# Tuning an antibody Fv against a cyanobacterial antitoxin

The binder covered a loop-rich surface of the target, an addiction module antitoxin from Cyanobacteriota. The site ran from an acidic N-terminal stretch across a hydrophobic patch, with a helix end and polar loops around its rim. Every structure and outcome below was computed, and none was measured.

Target: MTDETPQIQILFSDEFKTRLRTLIKRYRSIRTDLKPLLDELQSGNLIGDQIPGTGYTVFKVRLKNSDIQKGKSGGYRVIYQLRGDTYILLVVIYSKSDQDDIPANQIRDIIDRT

Starting Fv: VH: QVQLQESGPGLVKPSETLSLTCTVSGFSVSKYSLHWVRQAPGKGLEWLGVITHKGSTYYNTPFTSRLTISVDTSKNQFSLKLSSVTAADTAVYYCAREFLFALLHWGQGTLVTVSS VL: EIVLTQSPDFQSVTPKEKVTITCRASQSVIKLLHWYQQKPDQSPKLLIKHASILHSGIPSRFSGSGSGTDFTLTINSLEAEDAATYYCQQTNSSPYTFGQGTKLEIK

Backbone model:
């Protein structure tokens, strides 16, 4: 059939975009901190831990926040979904300092309305 | 075009080291996790190990003391060495490239026979 | 180590019929379960990734379902070229084990 590398397309939910705009006001390096994740996903390298209970293929990954000096344990969390063959949806981003885990049903609701 | 091609000796004597090379094209060995899988004649697939795109290696439990997977970025190749082989190591050996955790691209496989 | 057990080991089937192959994991793999097809003297070929996502270029008569420990590969309206051995593989935890295989033959 094809022996080519599939083309990954990265999509962003409205929830992700809204949260990103808020976080940028406090953390000016957030785009630079996101880039390693985007590069991994673009290459088809899925990272992070699966989230059960959503009905979808969903991962949570921890990212360093370079605007604080606590490494990944105090940094960002990004939740993303493998949507179809080669589409990856960035579902939500949050700072660990602002909140704990996002429930599986809330993740599903964001995915469903996207 | 993504291609993977296994190469190496088809016959290896018992107690010696089996050494295979996977030559790839259409991608850089440093950007993807790369696997070895084997299949004894008439049997199922057996996962051997992986070298990740970050250089970490993980081996299937029976092979941890005998198996080495390594990458040569200058030649765009990765390799397998399996020491102290026996007849039980006779198999077709496949190299494969991971994409989205699945093994998407496979080499054609090469038969290695262990026989005196 | 996570053991994958497929059922059946072997099945002789008639063209155009529906075929169901199961894969049961000894521990949850959530969605990280993939299906491969292998024809005689050929390399394995990816069919389905992440339990239910059909790989590009694979005919739509193939589908997958399941989550956790119980997974199913379905071939709706079997074709003659589907005669092959089918394997599941989990990538939830190392070692990334395969099932023992299910051989389909055409009557």
């Amino acid at each position: 059939m094809t022996d080519e590398t599939p083309q990954i397309q990265i999509l962003f939910s409205d929830e992700f975009k809204t949260r990103l705009r808020t976080l940028i006001k406090r953390y000016r390096s957030i785009r630079t901190d996101l880039k390693p994740l985007l590069d991994e996903l673009q290459s088809g390298n899925l990272i992070g831990d699966q989230i059960p209970g959503t009905g979808y293929t969903v991962f949570k990954v921890r990212l360093k926040n370079s605007d604080i000096q606590k490494g990944k344990s105090g940094g960002y969390r990004v939740i993303y979904q493998l949507r179809g063959d080669t589409y990856i949806l960035l579902v939500v981003i949050y700072s660990k300092s602002d909140q704990d885990d996002i429930p599986a049903n809330q993740i599903r609701d964001i995915i469903d309305r996207t | 075009q993504v291609q993977l091609q296994e190469s190496g000796p088809g016959l290896v004597k018992p107690s010696e080291t089996l050494s295979l090379t996977c030559t790839v094209s259409g991608f850089s060995v440093s950007k993807y996790s790369l696997h070895w899988v084997r299949q004894a004649p008439g049997k199922g697939l057996e996962w051997l190990g992986v070298i990740t795109h970050k250089g970490s290696t993980y081996y299937n439990t029976p092979f941890t003391s005998r198996l080495t997977i390594s990458v040569d970025t200058s030649k765009n190749q990765f390799s397998l060495k399996l020491s102290s082989v026996t007849a039980a190591d006779t198999a077709v050996y496949y190299c494969a490239r991971e994409f989205l955790f699945a093994l998407l691209h496979w080499g054609q496989g090469t038969l290695v026979t262990v026989s005196s | 180590e996570i053991v994958l057990t497929q059922s059946p080991d072997f099945q002789s089937v008639t063209p155009k019929e529906k075929v169901t192959i199961t894969c049961r994991a000894s521990q949850s793999v959530i969605k990280l379960l993939h299906w491969y097809q292998q024809k005689p003297d050929q390399s394995p070929k990816l069919l389905i990734k992440h339990a239910s996502i059909l790989h590009s270029g694979i005919p739509s008569r193939f589908s997958g379902s399941g989550s956790g420990t119980d997974f199913t590969l379905t071939i709706n309206s079997l074709e003659a070229e589907d005669a092959a051995t089918y394997y599941c593989q989990q990538t939830n935890s190392s070692p990334y084990t395969f099932g023992q295989g299910t051989k389909l033959e055409i009557k």

Numbering is sequential along each chain and follows no antibody scheme. At the start, heavy-chain F99, L100 and F101 in CDR-H3 covered target P6, I8, G44, L46, F59 and L82. On the light-chain side, CDR-L1 gathered around target Q50, and CDR-L2 reached target L82, G84 and D85. This design was the first incumbent, meaning the best so far.

## Round 1

Heavy-chain L104->S + light-chain S56->L, when placed in the incumbent, shifted predicted binding very unfavorably. Serine gave up the packing of heavy-chain L104 on target P6. The new light-chain leucine reached P6 and kept the backbone hydrogen bond with target D85, so touching the proline from elsewhere apparently did not compensate.

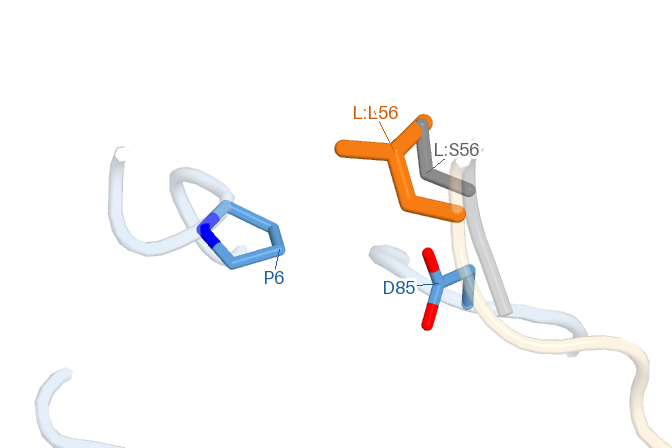
Light-chain S56->L is shown with the old side chain in gray, the new one in orange, and target P6 and D85 in blue. Dashes in these pictures mark polar contacts in a single prediction; a bond that most other predictions lack is treated as absent in the text.

## Round 2

The bottom line on light-chain I30->Y + K49->R was poorer predicted binding. Tyrosine lay against target Q50 and P52 as isoleucine had. Arginine kept the salt bridge to target D85, trading packing for a hydrogen bond to its backbone. These local changes explained little, although heavy-chain V2 also lost target D3 and E4.

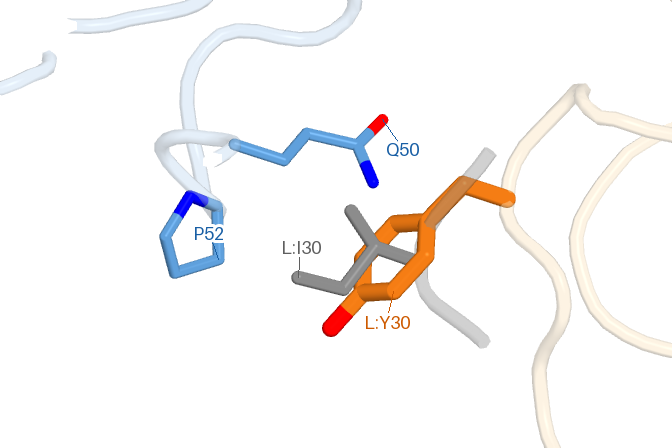
Light-chain I30->Y is shown beside target Q50 and P52.

## Round 3

In silico, the heavy-chain H105->Y variant's affinity declined relative to the incumbent. Histidine had rested on target D3 and hydrogen-bonded to the E4 backbone, whereas tyrosine only grazed E4, T5 and P6. The larger ring probably could not place its polar group where that backbone bond required it.

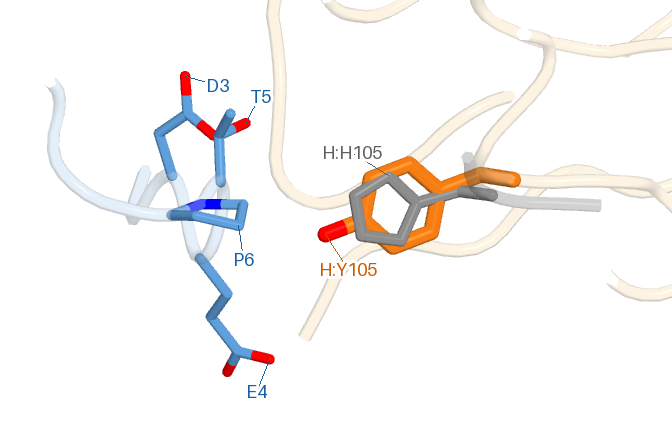
Heavy-chain H105->Y is shown with target D3, E4, T5 and P6.

## Round 4

The predicted effect of heavy-chain Y32->F + light-chain I53->H, judged against the incumbent, was a reduction in binding. Phenylalanine turned a faint contact with target S43 into packing. Histidine kept target G84 but lost L82, and giving up that hydrophobic contact may have outweighed the gain.

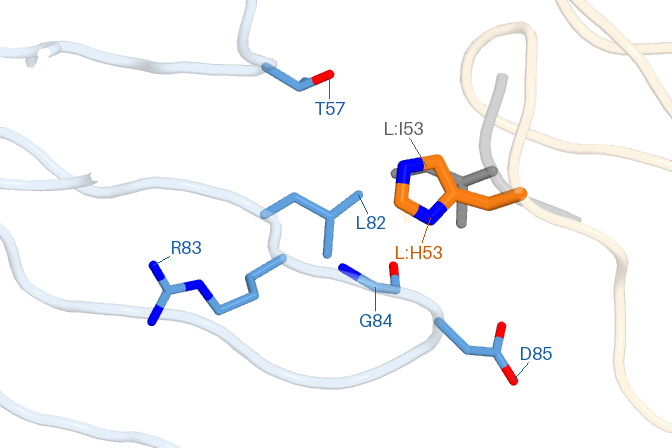
Light-chain I53->H is shown among target T57, L82, R83, G84 and D85.

## Round 5

Placed in the incumbent, heavy-chain H53->R + light-chain L32->V left predicted binding about where it was. Arginine replaced a hydrogen bond to target E40 with a salt bridge, and valine still met target Q50. Heavy-chain V2 lost its contacts, possibly offsetting any benefit. The pair was not kept.

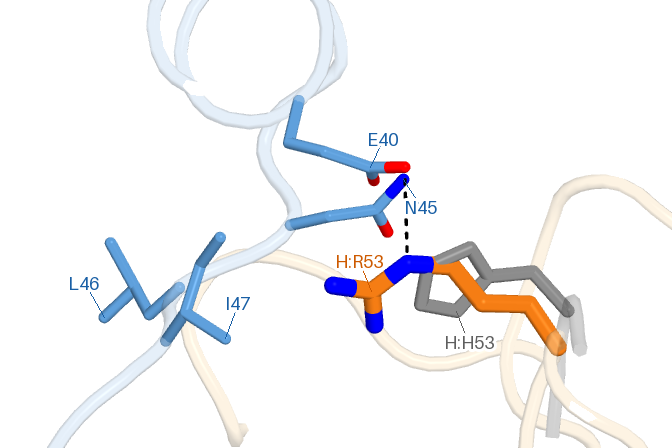
Heavy-chain H53->R is shown near target E40, N45, L46 and I47.

## Round 6

For heavy-chain F99->H + H105->W, the computed verdict was poorer binding. Histidine retained target T5, P6 and I8 but lost S43 and G44, suggesting that a smaller, more polar ring covered this patch less well. Tryptophan, like tyrosine before it, gave up the hydrogen bond to the target E4 backbone.

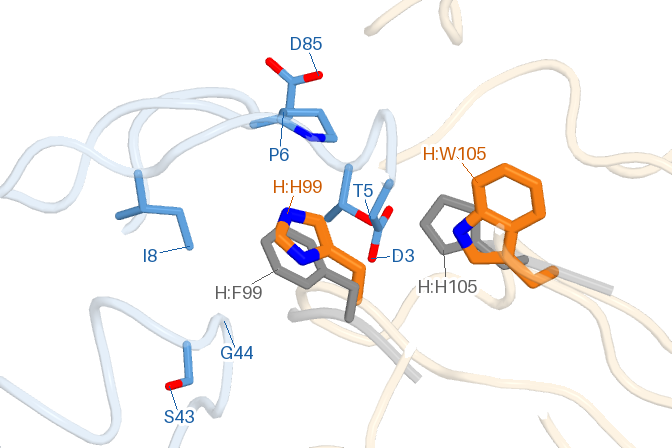
Heavy-chain F99->H + H105->W is shown with target D3, T5, P6, I8, S43, G44 and D85.

## Round 7

The modelled affinity of the light-chain I53->L + N92->M variant fell below the incumbent's. Leucine preserved the packing on target L82 and G84, while methionine lost asparagine's hydrogen bond to target Q50. The missing amide was the likelier cost, though neither substitution was tested alone.

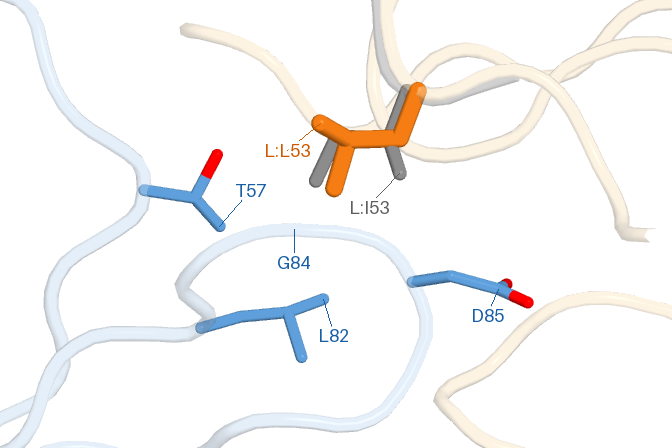
Light-chain I53->L is shown beside target T57, L82, G84 and D85.

## Round 8

Against the incumbent, light-chain I30->L + I53->S reduced predicted binding. Leucine held target Q50 but not P52. Serine lost target L82 and only brushed G84 and D85. Both substitutions thus removed nonpolar contact, a plausible reason for the decline.

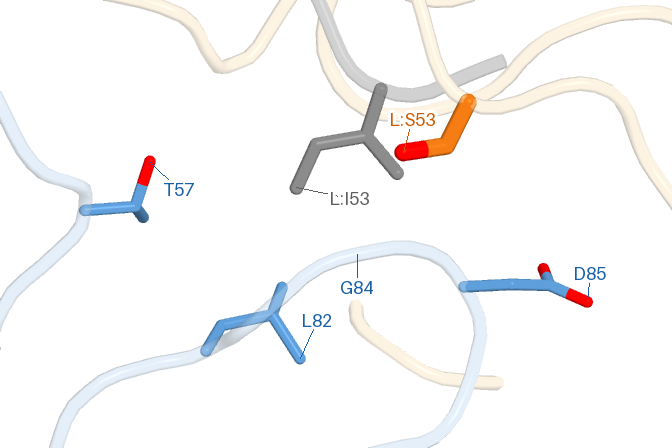
Light-chain I53->S is shown with target T57, L82, G84 and D85.

## Round 9

Heavy-chain L104->T, introduced into the incumbent, moved predicted binding sharply downward. Leucine had leaned on target P6, but the variant could not be positioned reliably, so its contacts were unknown. Together with round 1, this suggested that a small polar side chain could not replace leucine, whether in covering the proline or in supporting CDR-H3.

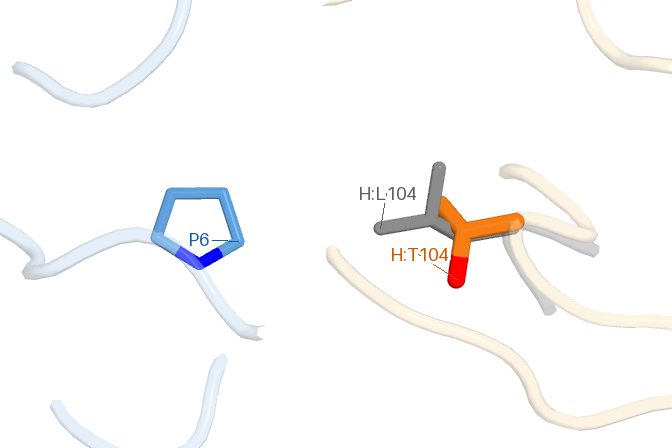
Heavy-chain L104->T is shown next to target P6.

## Round 10

The bottom line on light-chain I30->G + L32->A was essentially unaffected predicted binding. Packing on target Q50 and P52 dwindled to glancing contact with Q50. New contacts elsewhere, including light-chain H55 on target P6, may have compensated. The incumbent stayed.

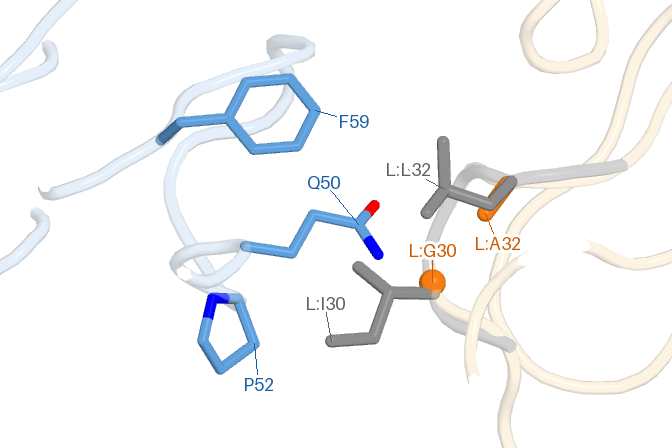
Light-chain I30->G + L32->A is shown with target Q50, P52 and F59.

## Round 11

In silico, heavy-chain H53->S + H105->K had lower affinity than the incumbent. Serine kept a hydrogen bond to target E40 and replaced packing on N45 with another. Lysine formed a salt bridge with target E4 but lost the bond to its backbone, and heavy-chain L104 came off target P6. Matching the local charge was apparently not enough.

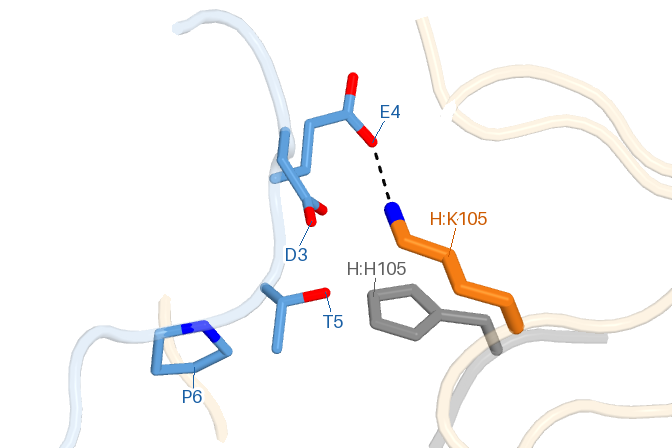
Heavy-chain H105->K is shown alongside target D3, E4, T5 and P6.

## Round 12

The effect of light-chain K31->M on predicted binding was an improvement, and the variant became the incumbent. The backbone hydrogen bond with target Q50 persisted, and methionine added packing against target Y56. A flexible, uncharged side chain may have suited this aromatic neighborhood better than lysine, whose charge is costly to shield from water.

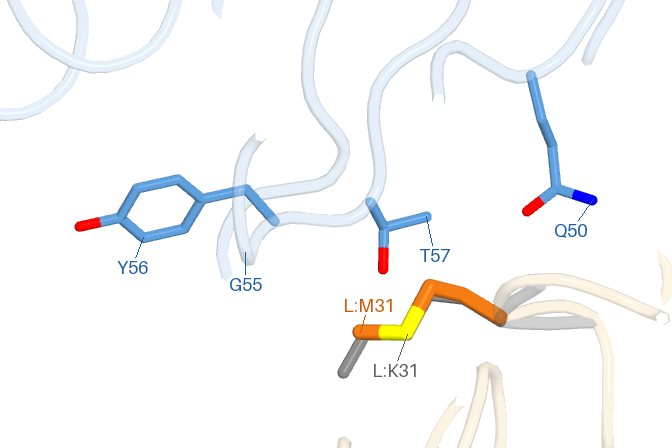
Light-chain K31->M is shown with target Q50, G55, Y56 and T57.

## Round 13

Heavy-chain Y32->H + K54->H, when placed in the new incumbent, shifted predicted binding favorably, and both were carried forward. Like the tyrosine it replaced, heavy-chain H32 only skimmed target S43 and N45. Heavy-chain H54 made a hydrogen bond to target E40 where lysine had made a salt bridge. The contacts did not explain the gain.

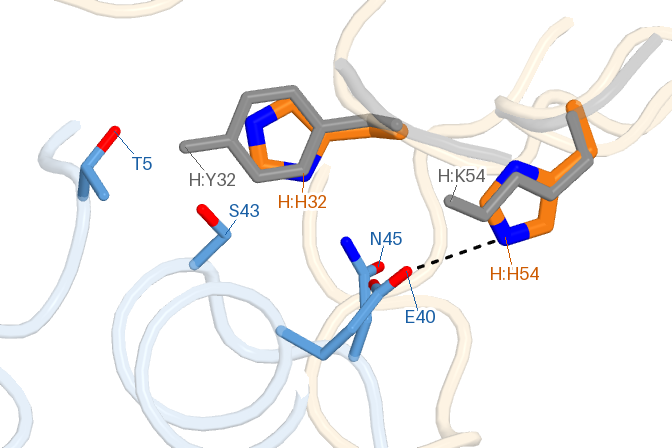
Heavy-chain Y32->H + K54->H is shown near target T5, E40, S43 and N45.

## Round 14

For light-chain L32->A + S52->N, the computed verdict was improved binding, and both joined the incumbent. Alanine largely withdrew from target Q50, and light-chain position 52 had no stable contact before or after, so the reason remained unclear. Light-chain M31 also lost target Y56, which suggested that this packing was dispensable.

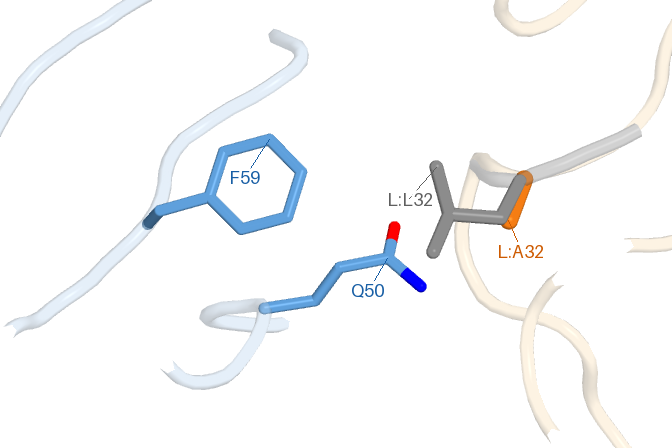
Light-chain L32->A is shown beside target Q50 and F59.

## Round 15

The modelled affinity of light-chain V29->Y + M31->I dropped far below the incumbent's. Both positions lost their backbone hydrogen bonds with target Q50, although isoleucine still packed against it. Light-chain I30 and N92 lost their target contacts too. The bulky ring, the branched side chain or both may have displaced CDR-L1, which is how side-chain changes can break backbone contacts.

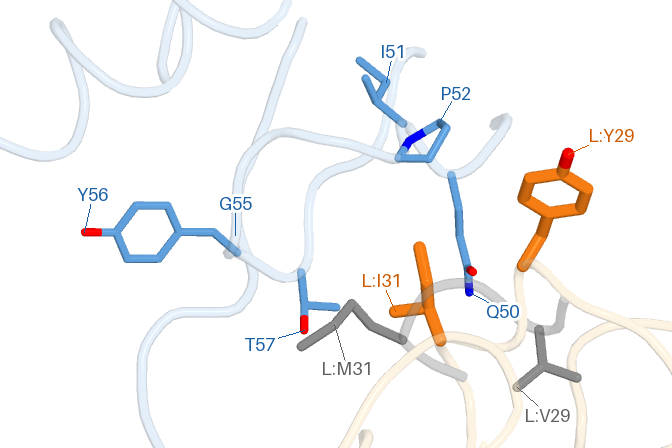
Light-chain V29->Y + M31->I is shown with target Q50, I51, P52, G55, Y56 and T57.

## Round 16

Judged against the incumbent, the predicted effect of heavy-chain F101->W + light-chain I53->Y was neutral. Tryptophan kept target L46 and F59, adding Q50 and a hydrogen bond to the L46 backbone. Tyrosine kept target L82 and G84 and bonded to the L82 backbone. The new bonds may merely have repaid the cost of taking polar groups out of water. Neither substitution was kept.

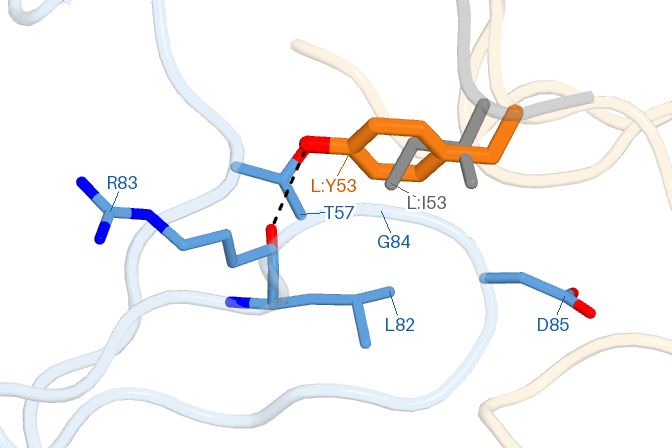
Light-chain I53->Y is shown among target T57, L82, R83, G84 and D85.

## Round 17

Light-chain I30->G + M31->K, placed in the incumbent, shifted predicted binding very unfavorably. Glycine gave up packing on target Q50 and P52, while lysine kept the backbone bond with Q50 and reached target Y56 and T57. Heavy-chain V2 also lost its contacts. Because the same glycine had been tolerated in round 10, undoing the round 12 gain probably contributed, perhaps compounded by a looser loop.

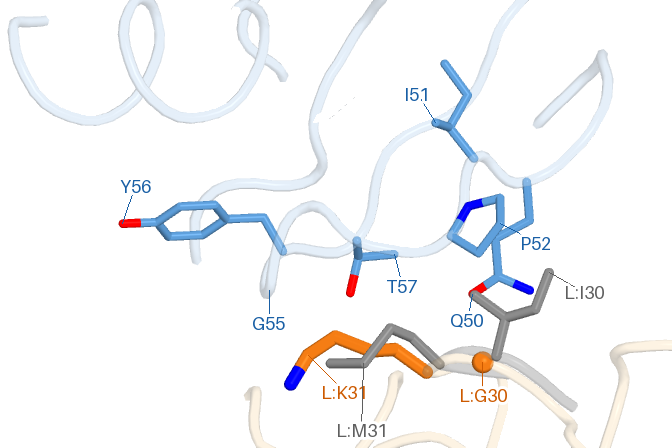
Light-chain I30->G + M31->K is shown with target Q50, I51, P52, G55, Y56 and T57.

## Round 18

The bottom line on light-chain L54->T was about the same predicted binding. Both residues made only marginal contact with target D85, consistent with a peripheral position. Light-chain K49 gained a hydrogen bond to the target D85 backbone without evident benefit, and the incumbent stood.

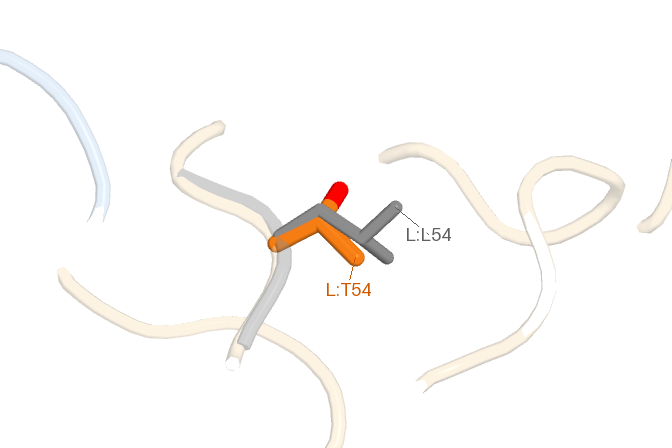
Light-chain L54->T is shown with no target residue close enough to draw.

## The final design

The best design was the incumbent from round 14, carrying heavy-chain Y32->H + K54->H and light-chain K31->M + L32->A + S52->N. It was predicted to bind far better than the start, and its interface was modelled with confidence.

Final Fv: VH: QVQLQESGPGLVKPSETLSLTCTVSGFSVSKHSLHWVRQAPGKGLEWLGVITHHGSTYYNTPFTSRLTISVDTSKNQFSLKLSSVTAADTAVYYCAREFLFALLHWGQGTLVTVSS VL: EIVLTQSPDFQSVTPKEKVTITCRASQSVIMALHWYQQKPDQSPKLLIKHANILHSGIPSRFSGSGSGTDFTLTINSLEAEDAATYYCQQTNSSPYTFGQGTKLEIK

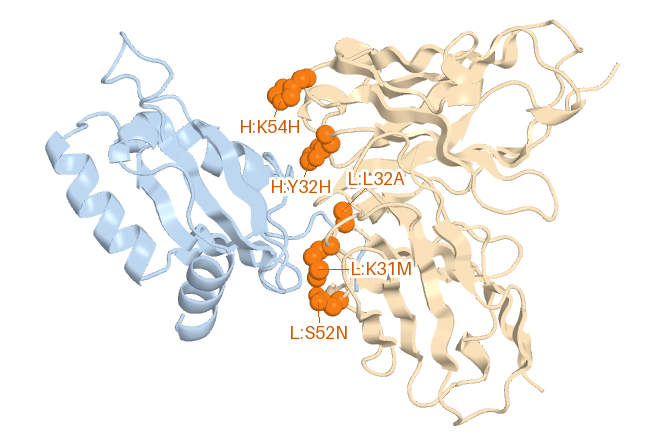
The whole final complex is shown with the target in pale blue, the binder in pale orange, and side chains that differ from the start as orange spheres.

## What this target wants from a binder

The predictions favored a hydrophobic CDR-H3, with heavy-chain F99 over target P6 and I8, heavy-chain L100 against target L46 and L82, and an aromatic at heavy-chain 101 on target L46 and F59. The clearest requirement was heavy-chain L104 beside target P6, where both designs with a small polar replacement fared far worse. Histidine was preferred at heavy-chain 105, as every replacement lost the bond to the target E4 backbone and appeared in a poorer design.

On the light-chain side, they favored holding target Q50 through the backbones of light-chain 29 and 31 and the amide of light-chain N92. Methionine was better than lysine at light-chain 31, the only gain traced to a single substitution. Light-chain 53 appeared to need a side chain able to cover target L82, such as isoleucine or tyrosine, while light-chain K49, H55 and S56 supplied polar partners for target D85.

The predicted gains came from the rim, with the central contacts largely intact. The changes to avoid were those that uncovered target P6 or L82 or broke the hydrogen bonds around target Q50, and an extra salt bridge or hydrogen bond was no assurance of better predicted binding.